# Designing an antibody against ribosomal protein L38

The target is 60S ribosomal protein L38, from Eukaryota.

Target sequence: MPKQIHEIKDFLLTARRKDARSVRIKRAKGAVKFKVRCSRYLYTLCVHDADKANKLKQSLPPGLSVQEI

Starting antibody, heavy chain then light chain: VH: EVQLLESGGGLVQPGGSLRLSCAASGFTFSSYIMMWVRQAPGKGLEWVSSILEDGSDTFYADTVKGRFTISRDNSKNTLYLQMNSLRAEDTAVYYCARLSETDWDDKDYWGQGTLVTVSS VL: QSALTQPASVSGSPGQSITISCTGTSSIDLSKLYVSWYQQHPGKAPKLMIYDTDDRPSGVSNRFSGSKSGNTASLTISGLQAEDEADYYCSSWTDSDKLVFGTGTKVTVL

The predicted pose of the binder on its target:
Amino acid sequence: MPKQIHEIKDFLLTARRKDARSVRIKRAKGAVKFKVRCSRYLYTLCVHDADKANKLKQSLPPGLSVQEI
Amino acid sequence: EVQLLESGGGLVQPGGSLRLSCAASGFTFSSYIMMWVRQAPGKGLEWVSSILEDGSDTFYADTVKGRFTISRDNSKNTLYLQMNSLRAEDTAVYYCARLSETDWDDKDYWGQGTLVTVSS
Amino acid sequence: QSALTQPASVSGSPGQSITISCTGTSSIDLSKLYVSWYQQHPGKAPKLMIYDTDDRPSGVSNRFSGSKSGNTASLTISGLQAEDEADYYCSSWTDSDKLVFGTGTKVTVL
């Protein structure tokens, strides 16, 4: 089930959950979209600041599979 | 190639029952949320029901809740819709669908649809 | 079941750009939700044209673009072609795990 996350801190908390499986990152004009797959929901965060998006990518849990598309 | 093939549609009287099936192939069926979407003749799309990958939870439109039951058999790659207490307003083409928002796929897949007609 | 509001029809000439609106209800605030767009030709199943408000699936022409401002999402078709004549539906997943479609828009190419 798709869900929207609105804040970077909430995405990080979601990505640290035991049931988080993987993250997908898509870069576009003016925004970077992050998706974290959990057991029930696919959570999406839209980040408009490129520096914050890069810092978020660096802050993802090290054991989590990350794919940039 | 992903394929979804609905069956079980037909003519039924009000108050009757019908069971729809959707045979899936070309993908790992147990990895995807599945759903039914219907379209009355000449009308728009209406979501009917969804089921999680393992069948652990189900969701229904208010218009069908209590009358319709979605289920899946992952060993047979088949999605089902049991329709009870049918009404004239349930007349529609019923589509089996796998929407892109369920995993890393940016495409959706729809069957050809099966027509259900509820008429006296 | 609430439906998202779309104009009943939109028309344009070949080569023009057209825009289809999709407006949320008092209970469905699109400013907080992602929007998808589907194209449906007569007798055919729908085809996804836009997801996550402004992303195109692979294989969909870049003539199709999506956007959102407040409670209104928009699908823009640039360089209108005869094959774009179809019905178009917006959709969104609500916070209550229900999928909602728009009322549908018939696009006519003059």

Every structure and every verdict on binding below was computed by structure prediction; none was measured in a lab. Residues marked H: or L: belong to the antibody's heavy or light chain, unmarked ones belong to L38, and numbering runs sequentially along each chain.

## H:52 and the light chain's first and third loops

Step 1 makes two edits, H:L52K in the second heavy-chain loop and L:D97G in the third light-chain loop. The result is a poorer predicted binder, so the starting antibody remains the working design. H:L52 had packed against M1, while H:K52 only grazes S39. L:D97 had done more: it packed on M1 and Y41, formed a salt bridge with K3 and hydrogen-bonded to Y41. Glycine has no side chain to do any of that, and little is left but a light touch on M1. Both edits cost contacts, so the blame can't be divided between them.

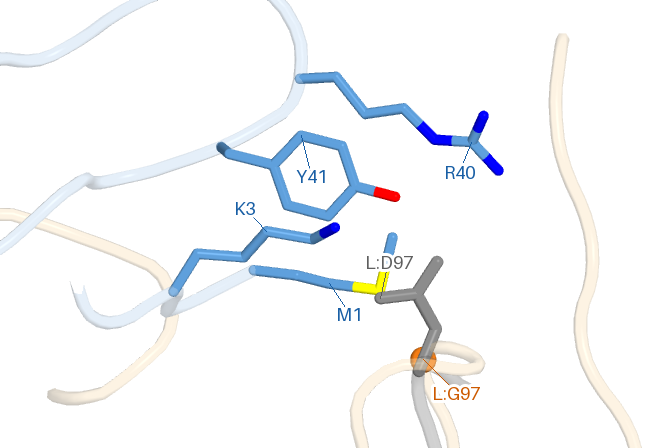
L:D97G beside M1, K3, R40 and Y41 of the target, with the old side chain in gray, the new one in orange and the target's residues in blue. Throughout, dashed lines are the polar contacts of just the one model drawn; the text follows the consensus of the predictions, so the two can differ.

Step 2 returns to the same heavy-chain position with H:L52F and pairs it with L:L33A in the first light-chain loop. This is a better predicted binder, and both edits are carried forward. H:F52 still packs on M1 and now covers R40 as well, probably because the larger aromatic ring offers more surface. L:A33 keeps the hydrogen bond that its backbone makes to Q4, a contact that doesn't rely on the side chain. The wider contact at H:52 is suggestive, but the two edits came together and either could matter.

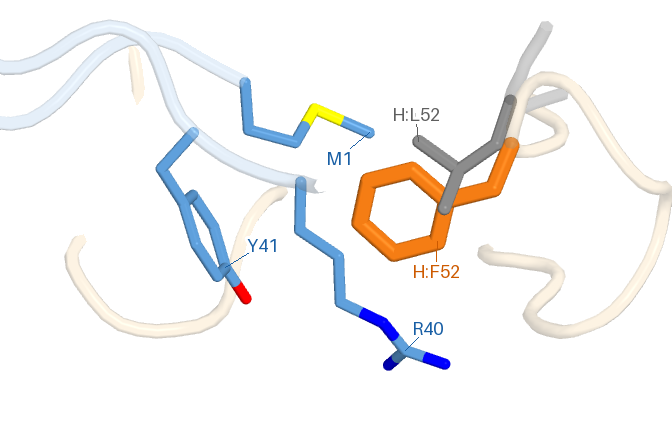
H:L52F with M1, R40 and Y41 of the target.

Step 3 is a single edit, L:K32Y, also in the first light-chain loop. The outcome is level with the working design, which stays as it was. L:K32 had made only slight contact with Q4 and H6; L:Y32 packs properly on H6. An aromatic ring is a natural partner for histidine, yet the extra contact brings no predicted gain.

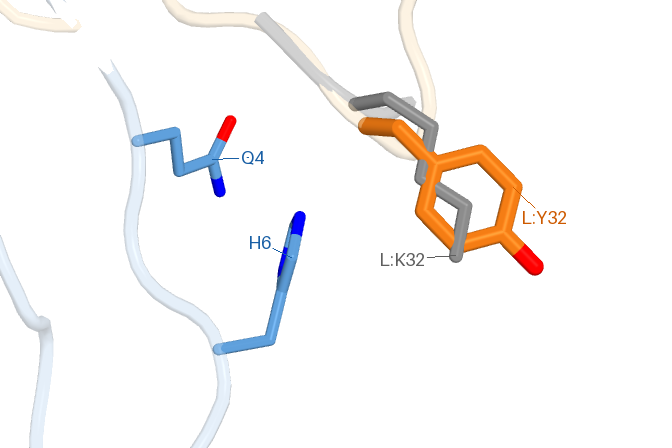
L:K32Y with Q4 and H6 of the target.

Step 4 combines L:Y34E, in the first light-chain loop, with L:D97E, in the third. Together they give a poorer predicted binder, and neither is kept. L:Y34 had packed on Q4 and T44. L:E34 turns to K33 instead, packing on it and forming a salt bridge. L:E97 retains the aspartate's contacts with M1, K3 and Y41. Nearby, the backbone hydrogen bonds from L:A33 to Q4 and from L:D95 to K3 disappear. A new charge pair evidently doesn't guarantee a better prediction, though the step can't say which edit does the harm.

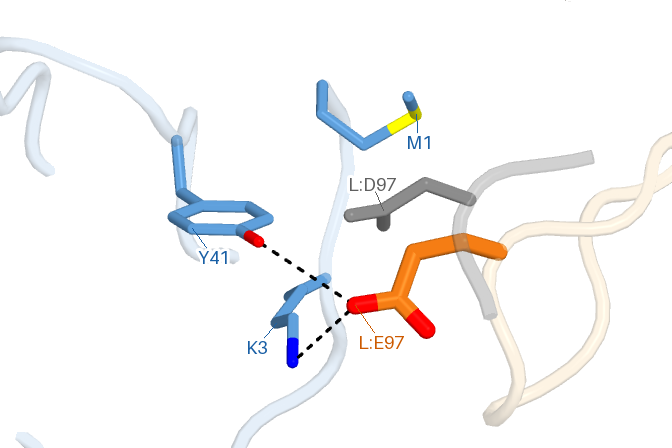
L:D97E with M1, K3 and Y41 of the target.

## The second loops of both chains

Step 5 edits two heavy-chain positions, H:F52T and H:F59M. The pair makes a poorer predicted binder and is dropped. H:F52 had packed on M1 and R40, but H:T52 holds no lasting contact with the target. H:M59, like the phenylalanine before it, packs on M1. The visible loss is therefore at H:52, where threonine is probably too small and polar to replace the ring. Since H:59 changed too, that remains a likely reading rather than a proven one.

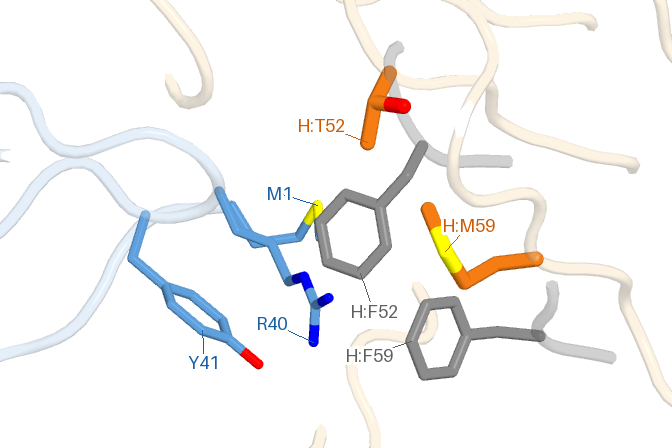
H:F52T and H:F59M with M1, R40 and Y41 of the target.

Step 6 changes one residue in the second light-chain loop, L:D52R. It is a far poorer predicted binder, and the working design stands. L:D52 had formed a salt bridge with K35, while its backbone hydrogen-bonded to K33. With arginine there, the prediction no longer settles on a trustworthy placement. The likely reason is charge: the edit swaps a negative group for a positive one beside two lysines.

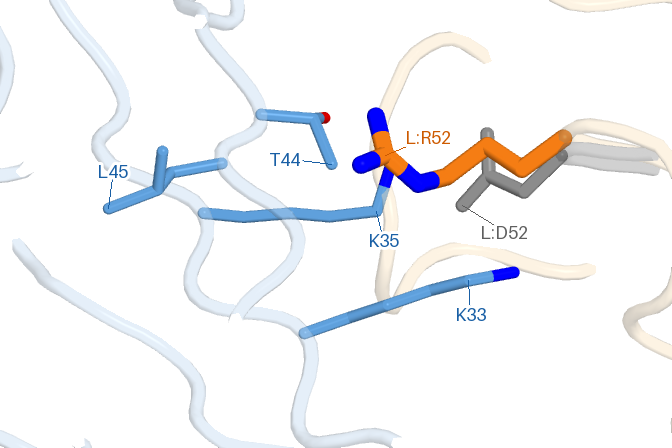
L:D52R, with the variant laid onto the earlier design's pose, near K33, K35, T44 and L45 of the target.

## The third heavy-chain loop

Step 7 trims two tryptophans to phenylalanine, H:W104F in the third heavy-chain loop and L:W93F in the third light-chain loop. The double edit is a better predicted binder and becomes the working design. H:W104 had spread over S22, V23, R24, K35, V36, R37 and L42. H:F104 packs on R24, I25, K26, K33 and K35 instead, and its backbone keeps a hydrogen bond to R24. L:F93 still packs on M1 and P2, as the tryptophan did. Elsewhere in the heavy-chain loop, H:E101 gains a salt bridge with R37 and a hydrogen bond to the backbone of M1. The smaller ring at H:104 may suit this surface better, but L:93 changed at the same time.

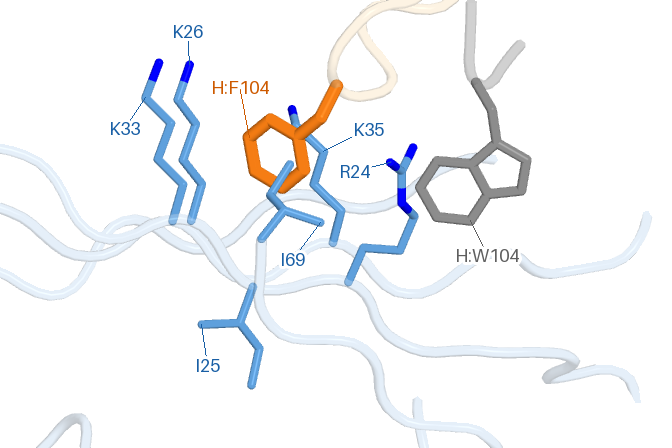
H:W104F, with the old binder laid onto the new pose, near R24, I25, K26, K33, K35 and I69 of the target.

Step 8 is H:T102G, two residues earlier in that loop. On its own, this edit gives a better predicted binder, and it is carried forward. H:T102 had packed on P2, and its backbone had hydrogen-bonded to K35. H:G102 gives up the packing and keeps the backbone bond. The contact list alone would suggest a loss, so it doesn't explain the gain. One possible reason is that a side chain here takes up room the loop would rather leave free.

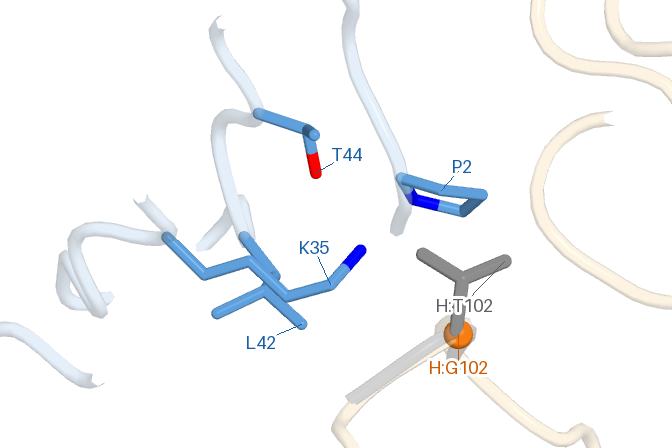
H:T102G with P2, K35, L42 and T44 of the target.

Step 9 moves one residue back, to H:E101S. The prediction comes out about even, and glutamate stays in the working design. This is a surprise on paper. H:E101 packed on M1, hydrogen-bonded to its backbone and formed a salt bridge with R37, whereas H:S101 only brushes M1, P2, R37 and L42. The backbone bond from L:D95 to K3 is lost too. The contacts don't show what makes up for this, but the glutamate's charge seems to be worth little in the prediction.

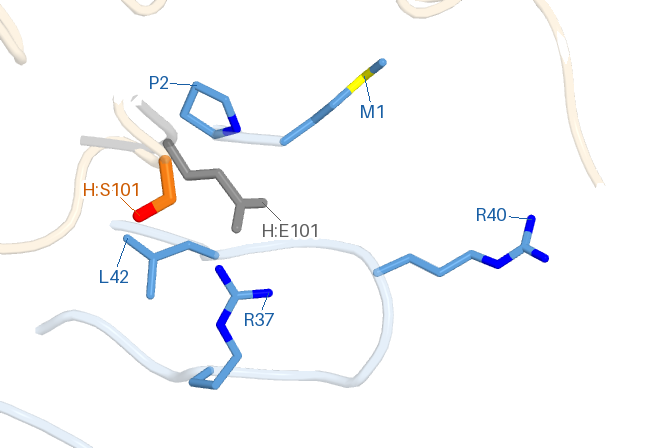
H:E101S with M1, P2, R37, R40 and L42 of the target.

## Between M1 and K33

Step 10 makes two light-chain edits, L:D52V and L:D97E. The result is a far poorer predicted binder, and neither is carried forward. In the working design, L:D52 forms salt bridges with K33 and K35, packs on K33 and hydrogen-bonds to it through its backbone. L:D97 packs on M1 and Y41, pairs with K3 and hydrogen-bonds to Y41. After the edits, neither position can be placed with confidence. Valine carries no charge to offer the two lysines, which is a plausible cause, but the glutamate at L:97 may contribute.

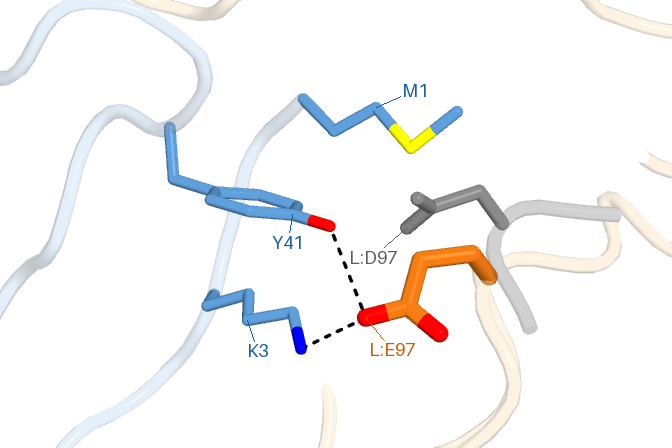
L:D97E with M1, K3 and Y41 of the target.

Step 11 tests H:F52L alone, returning this position to the leucine it began with. The variant is about as good a predicted binder as the working design, which keeps phenylalanine. H:F52 packs on M1 and R40, while H:L52 makes only faint contact with M1. Several light-chain contacts fade as well: the backbone bonds from L:K32 to H6 and from L:D95 to K3, and the packing of L:Y34 on Q4. Even so, the prediction hardly separates the two side chains. Both are nonpolar, which may be what counts most here.

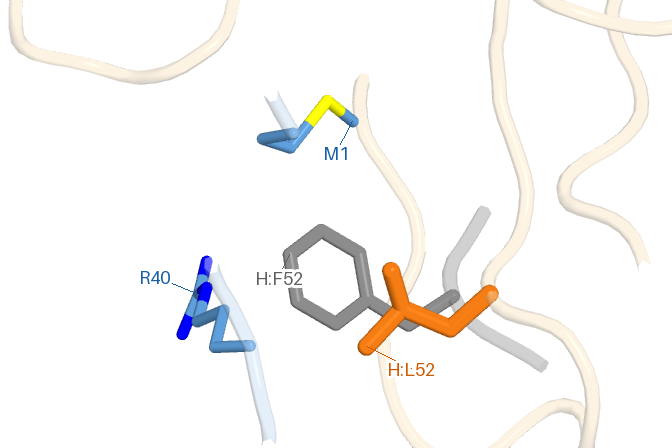
H:F52L with M1 and R40 of the target.

Step 12 pairs L:Y34E with L:D55E, in the first and second light-chain loops. They yield a poorer predicted binder, so both are set aside. L:Y34 packs on P2 and Q4; L:E34 keeps Q4, loses P2 and gains a hydrogen bond to T44. L:D55 forms a salt bridge with K33, and the longer L:E55 reaches both K33 and K26. The charge contacts at L:55 grow, yet the verdict falls. Loss of the tyrosine's aromatic packing on P2 is a reasonable suspect, though not an isolated one.

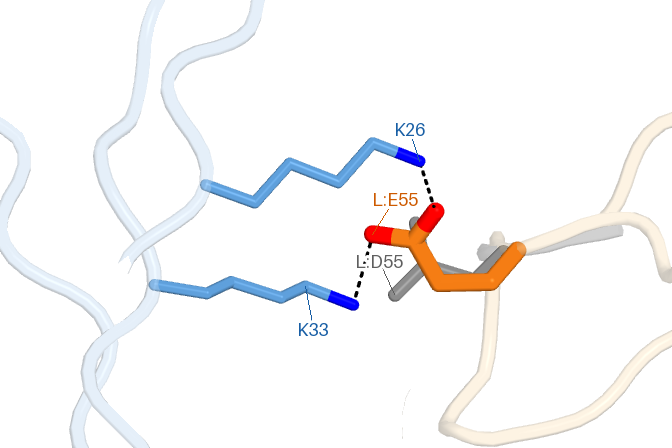
L:D55E with K26 and K33 of the target.

Step 13 edits the first heavy-chain loop with H:I33Y. It makes little difference to predicted binding, and isoleucine stays. Both side chains pack on M1. With tyrosine in place, H:F52 also packs on Y41, but L:F93 loses its packing on M1 and L:D95 its backbone bond to K3. The gains and losses are mixed, in keeping with the flat result.

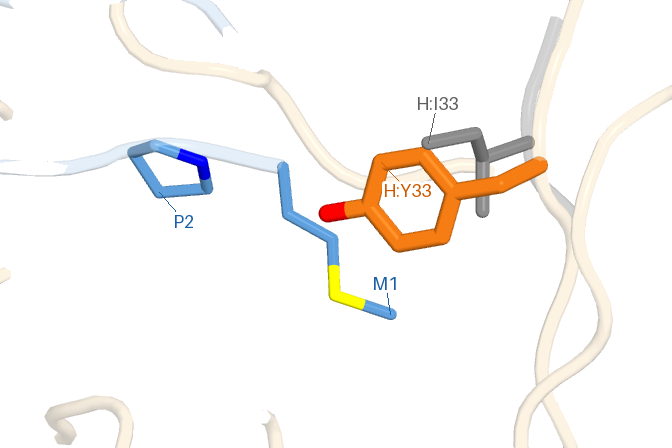
H:I33Y with M1 and P2 of the target.

## H:104, H:102 and the light chain's outer loops

Step 14 brings together H:I33L and H:F104N. The outcome is a poorer predicted binder, and the working design is unchanged. H:L33 packs on M1 just as isoleucine did. At H:104 the change is drastic: phenylalanine packs on R24, I25, K26, K33 and K35, while asparagine has only a faint contact with R24. The backbone bond from H:G102 to K35 goes too, and H:D103 trades its salt bridge with R24 for one with R37. Asparagine is small and polar, with no ring to cover this surface, so H:104 is the likelier source of the decline.

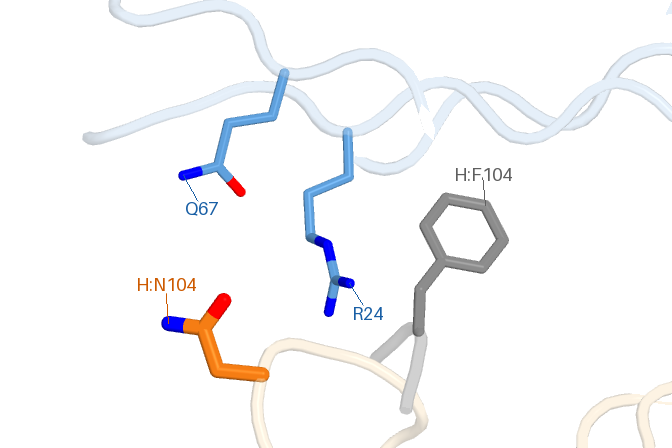
H:F104N, with the old binder laid onto the new pose, near R24 and Q67 of the target.

Step 15 edits the light chain twice, with L:Y34R and L:D54S. This is a poorer predicted binder, and neither edit is kept. L:Y34 packs on P2 and Q4. L:R34 packs on and hydrogen-bonds to Q4, but its positive charge lies close to that of K33. L:D54 holds K33 by a salt bridge, which L:S54 replaces with a hydrogen bond. Both edits make the local charge less favorable to a lysine, a likely reason for the drop, with the shares unknown.

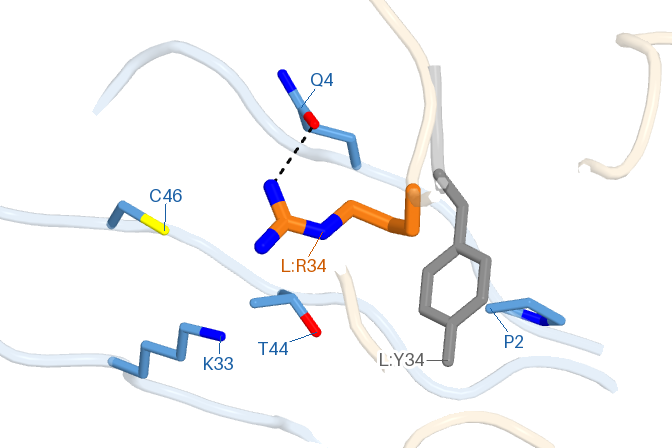
L:Y34R with P2, Q4, K33, T44 and C46 of the target.

Step 16 restores the original tryptophan with H:F104W and adds L:A33S. Together they make a poorer predicted binder, and the working design holds. H:W104 hydrogen-bonds to S22 and packs on V23, R24, K35, V36 and R37, giving up I25, K26 and K33. The backbone bond from H:G102 to K35 is lost. L:S33, like the alanine, has only marginal contact with Q4. That points toward H:104, where the bulkier ring may disturb its neighbors, but L:33 isn't ruled out.

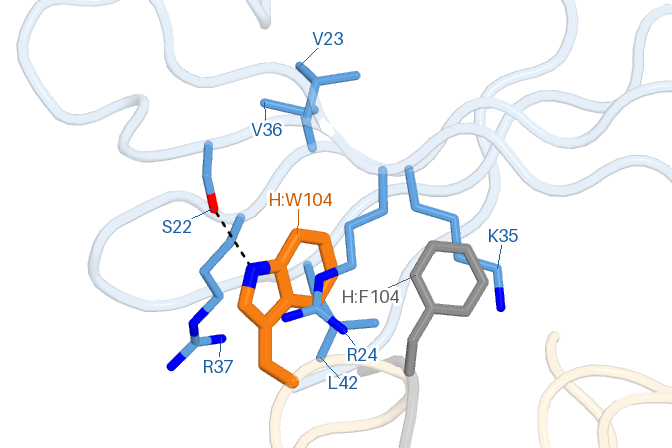
H:F104W, with the old binder laid onto the new pose, near S22, V23, R24, K35, V36, R37 and L42 of the target.

Step 17 makes two edits in the third light-chain loop, L:T94S and L:D97M. The pair is a poorer predicted binder and is not carried forward. L:T94 made only passing contact with K3, and L:S94 makes none that lasts. L:M97 still packs on M1, K3 and Y41, but the salt bridge with K3 and the hydrogen bond to Y41 are gone. Methionine can supply packing but no negative charge, which probably matters beside a lysine.

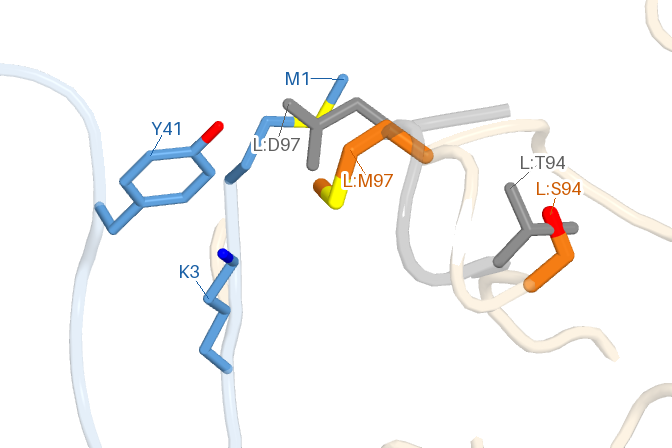
L:D97M and L:T94S with M1, K3 and Y41 of the target.

Step 18 revisits the third heavy-chain loop with H:G102M. On its own, it makes a poorer predicted binder, so glycine remains. H:M102 packs on P2, and its backbone still hydrogen-bonds to K35. Like threonine before it, methionine adds a contact that glycine lacks and still fares worse. This again suggests that a side chain at H:102 costs more than its packing returns.

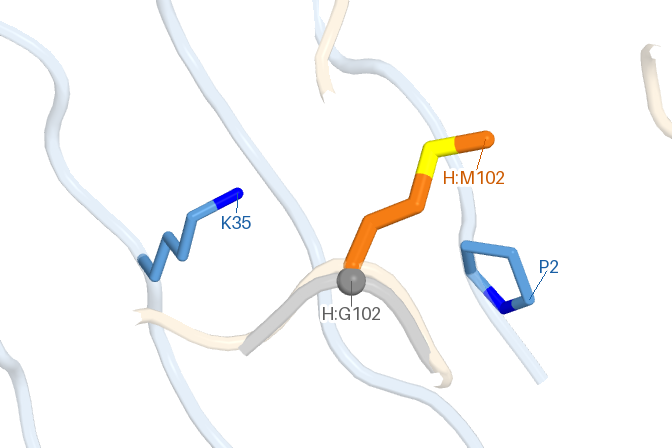
H:G102M with P2 and K35 of the target.

The best design is therefore the one reached at step 8. It carries H:L52F, H:T102G, H:W104F, L:L33A and L:W93F, and is a far better predicted binder than the starting antibody.

Final design, heavy chain then light chain: VH: EVQLLESGGGLVQPGGSLRLSCAASGFTFSSYIMMWVRQAPGKGLEWVSSIFEDGSDTFYADTVKGRFTISRDNSKNTLYLQMNSLRAEDTAVYYCARLSEGDFDDKDYWGQGTLVTVSS VL: QSALTQPASVSGSPGQSITISCTGTSSIDLSKAYVSWYQQHPGKAPKLMIYDTDDRPSGVSNRFSGSKSGNTASLTISGLQAEDEADYYCSSFTDSDKLVFGTGTKVTVL

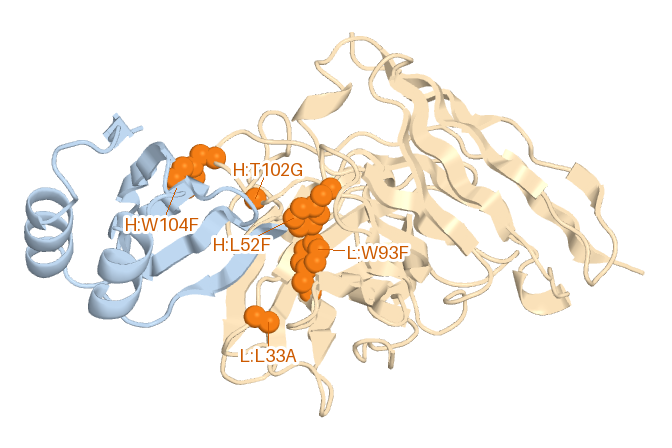
The whole final complex, with the target in pale blue, the binder in pale orange and the side chains that differ from the start as orange spheres.

## What L38 wants from a binder

This face of L38 is rich in lysine and arginine, and the predictions favor meeting it with well-placed negative charge. L:D52, facing K33 and K35, is the clearest case. Arginine alone brings a far poorer prediction, and valine does so in company with another edit. L:D97, beside K3 and Y41, also looks worth keeping: glycine, glutamate and methionine all appear in poorer designs, though never alone. L:D54 and L:D55 both pair with K33, but each was changed only alongside L:Y34, so their own weight is unknown. Nor is every salt bridge valuable, since H:E101 can become serine with little predicted change.

The end of the chain, at M1 and P2, favors nonpolar and aromatic side chains. H:33 accepts isoleucine or tyrosine about equally. H:52 does similarly well with phenylalanine or leucine, while lysine and threonine there occur only in poorer pairs. At L:93, phenylalanine keeps the tryptophan's contacts, but its separate effect is untested. L:Y34 is best left as an aromatic residue on present evidence, because glutamate and arginine appear only in poorer combinations.

In the third heavy-chain loop, the predictions favor phenylalanine at H:104, over R24, I25, K26, K33 and K35. Tryptophan and asparagine both fare worse, each with a second edit present. H:102 is best as glycine, a lesson drawn from single edits: threonine and methionine both pack on P2, and both are poorer.

The things to avoid, then, are positive charge facing the lysines, loss of the aspartate at L:52, and side chains added at H:102 merely to gain contact. More contacts did not reliably mean a better prediction here.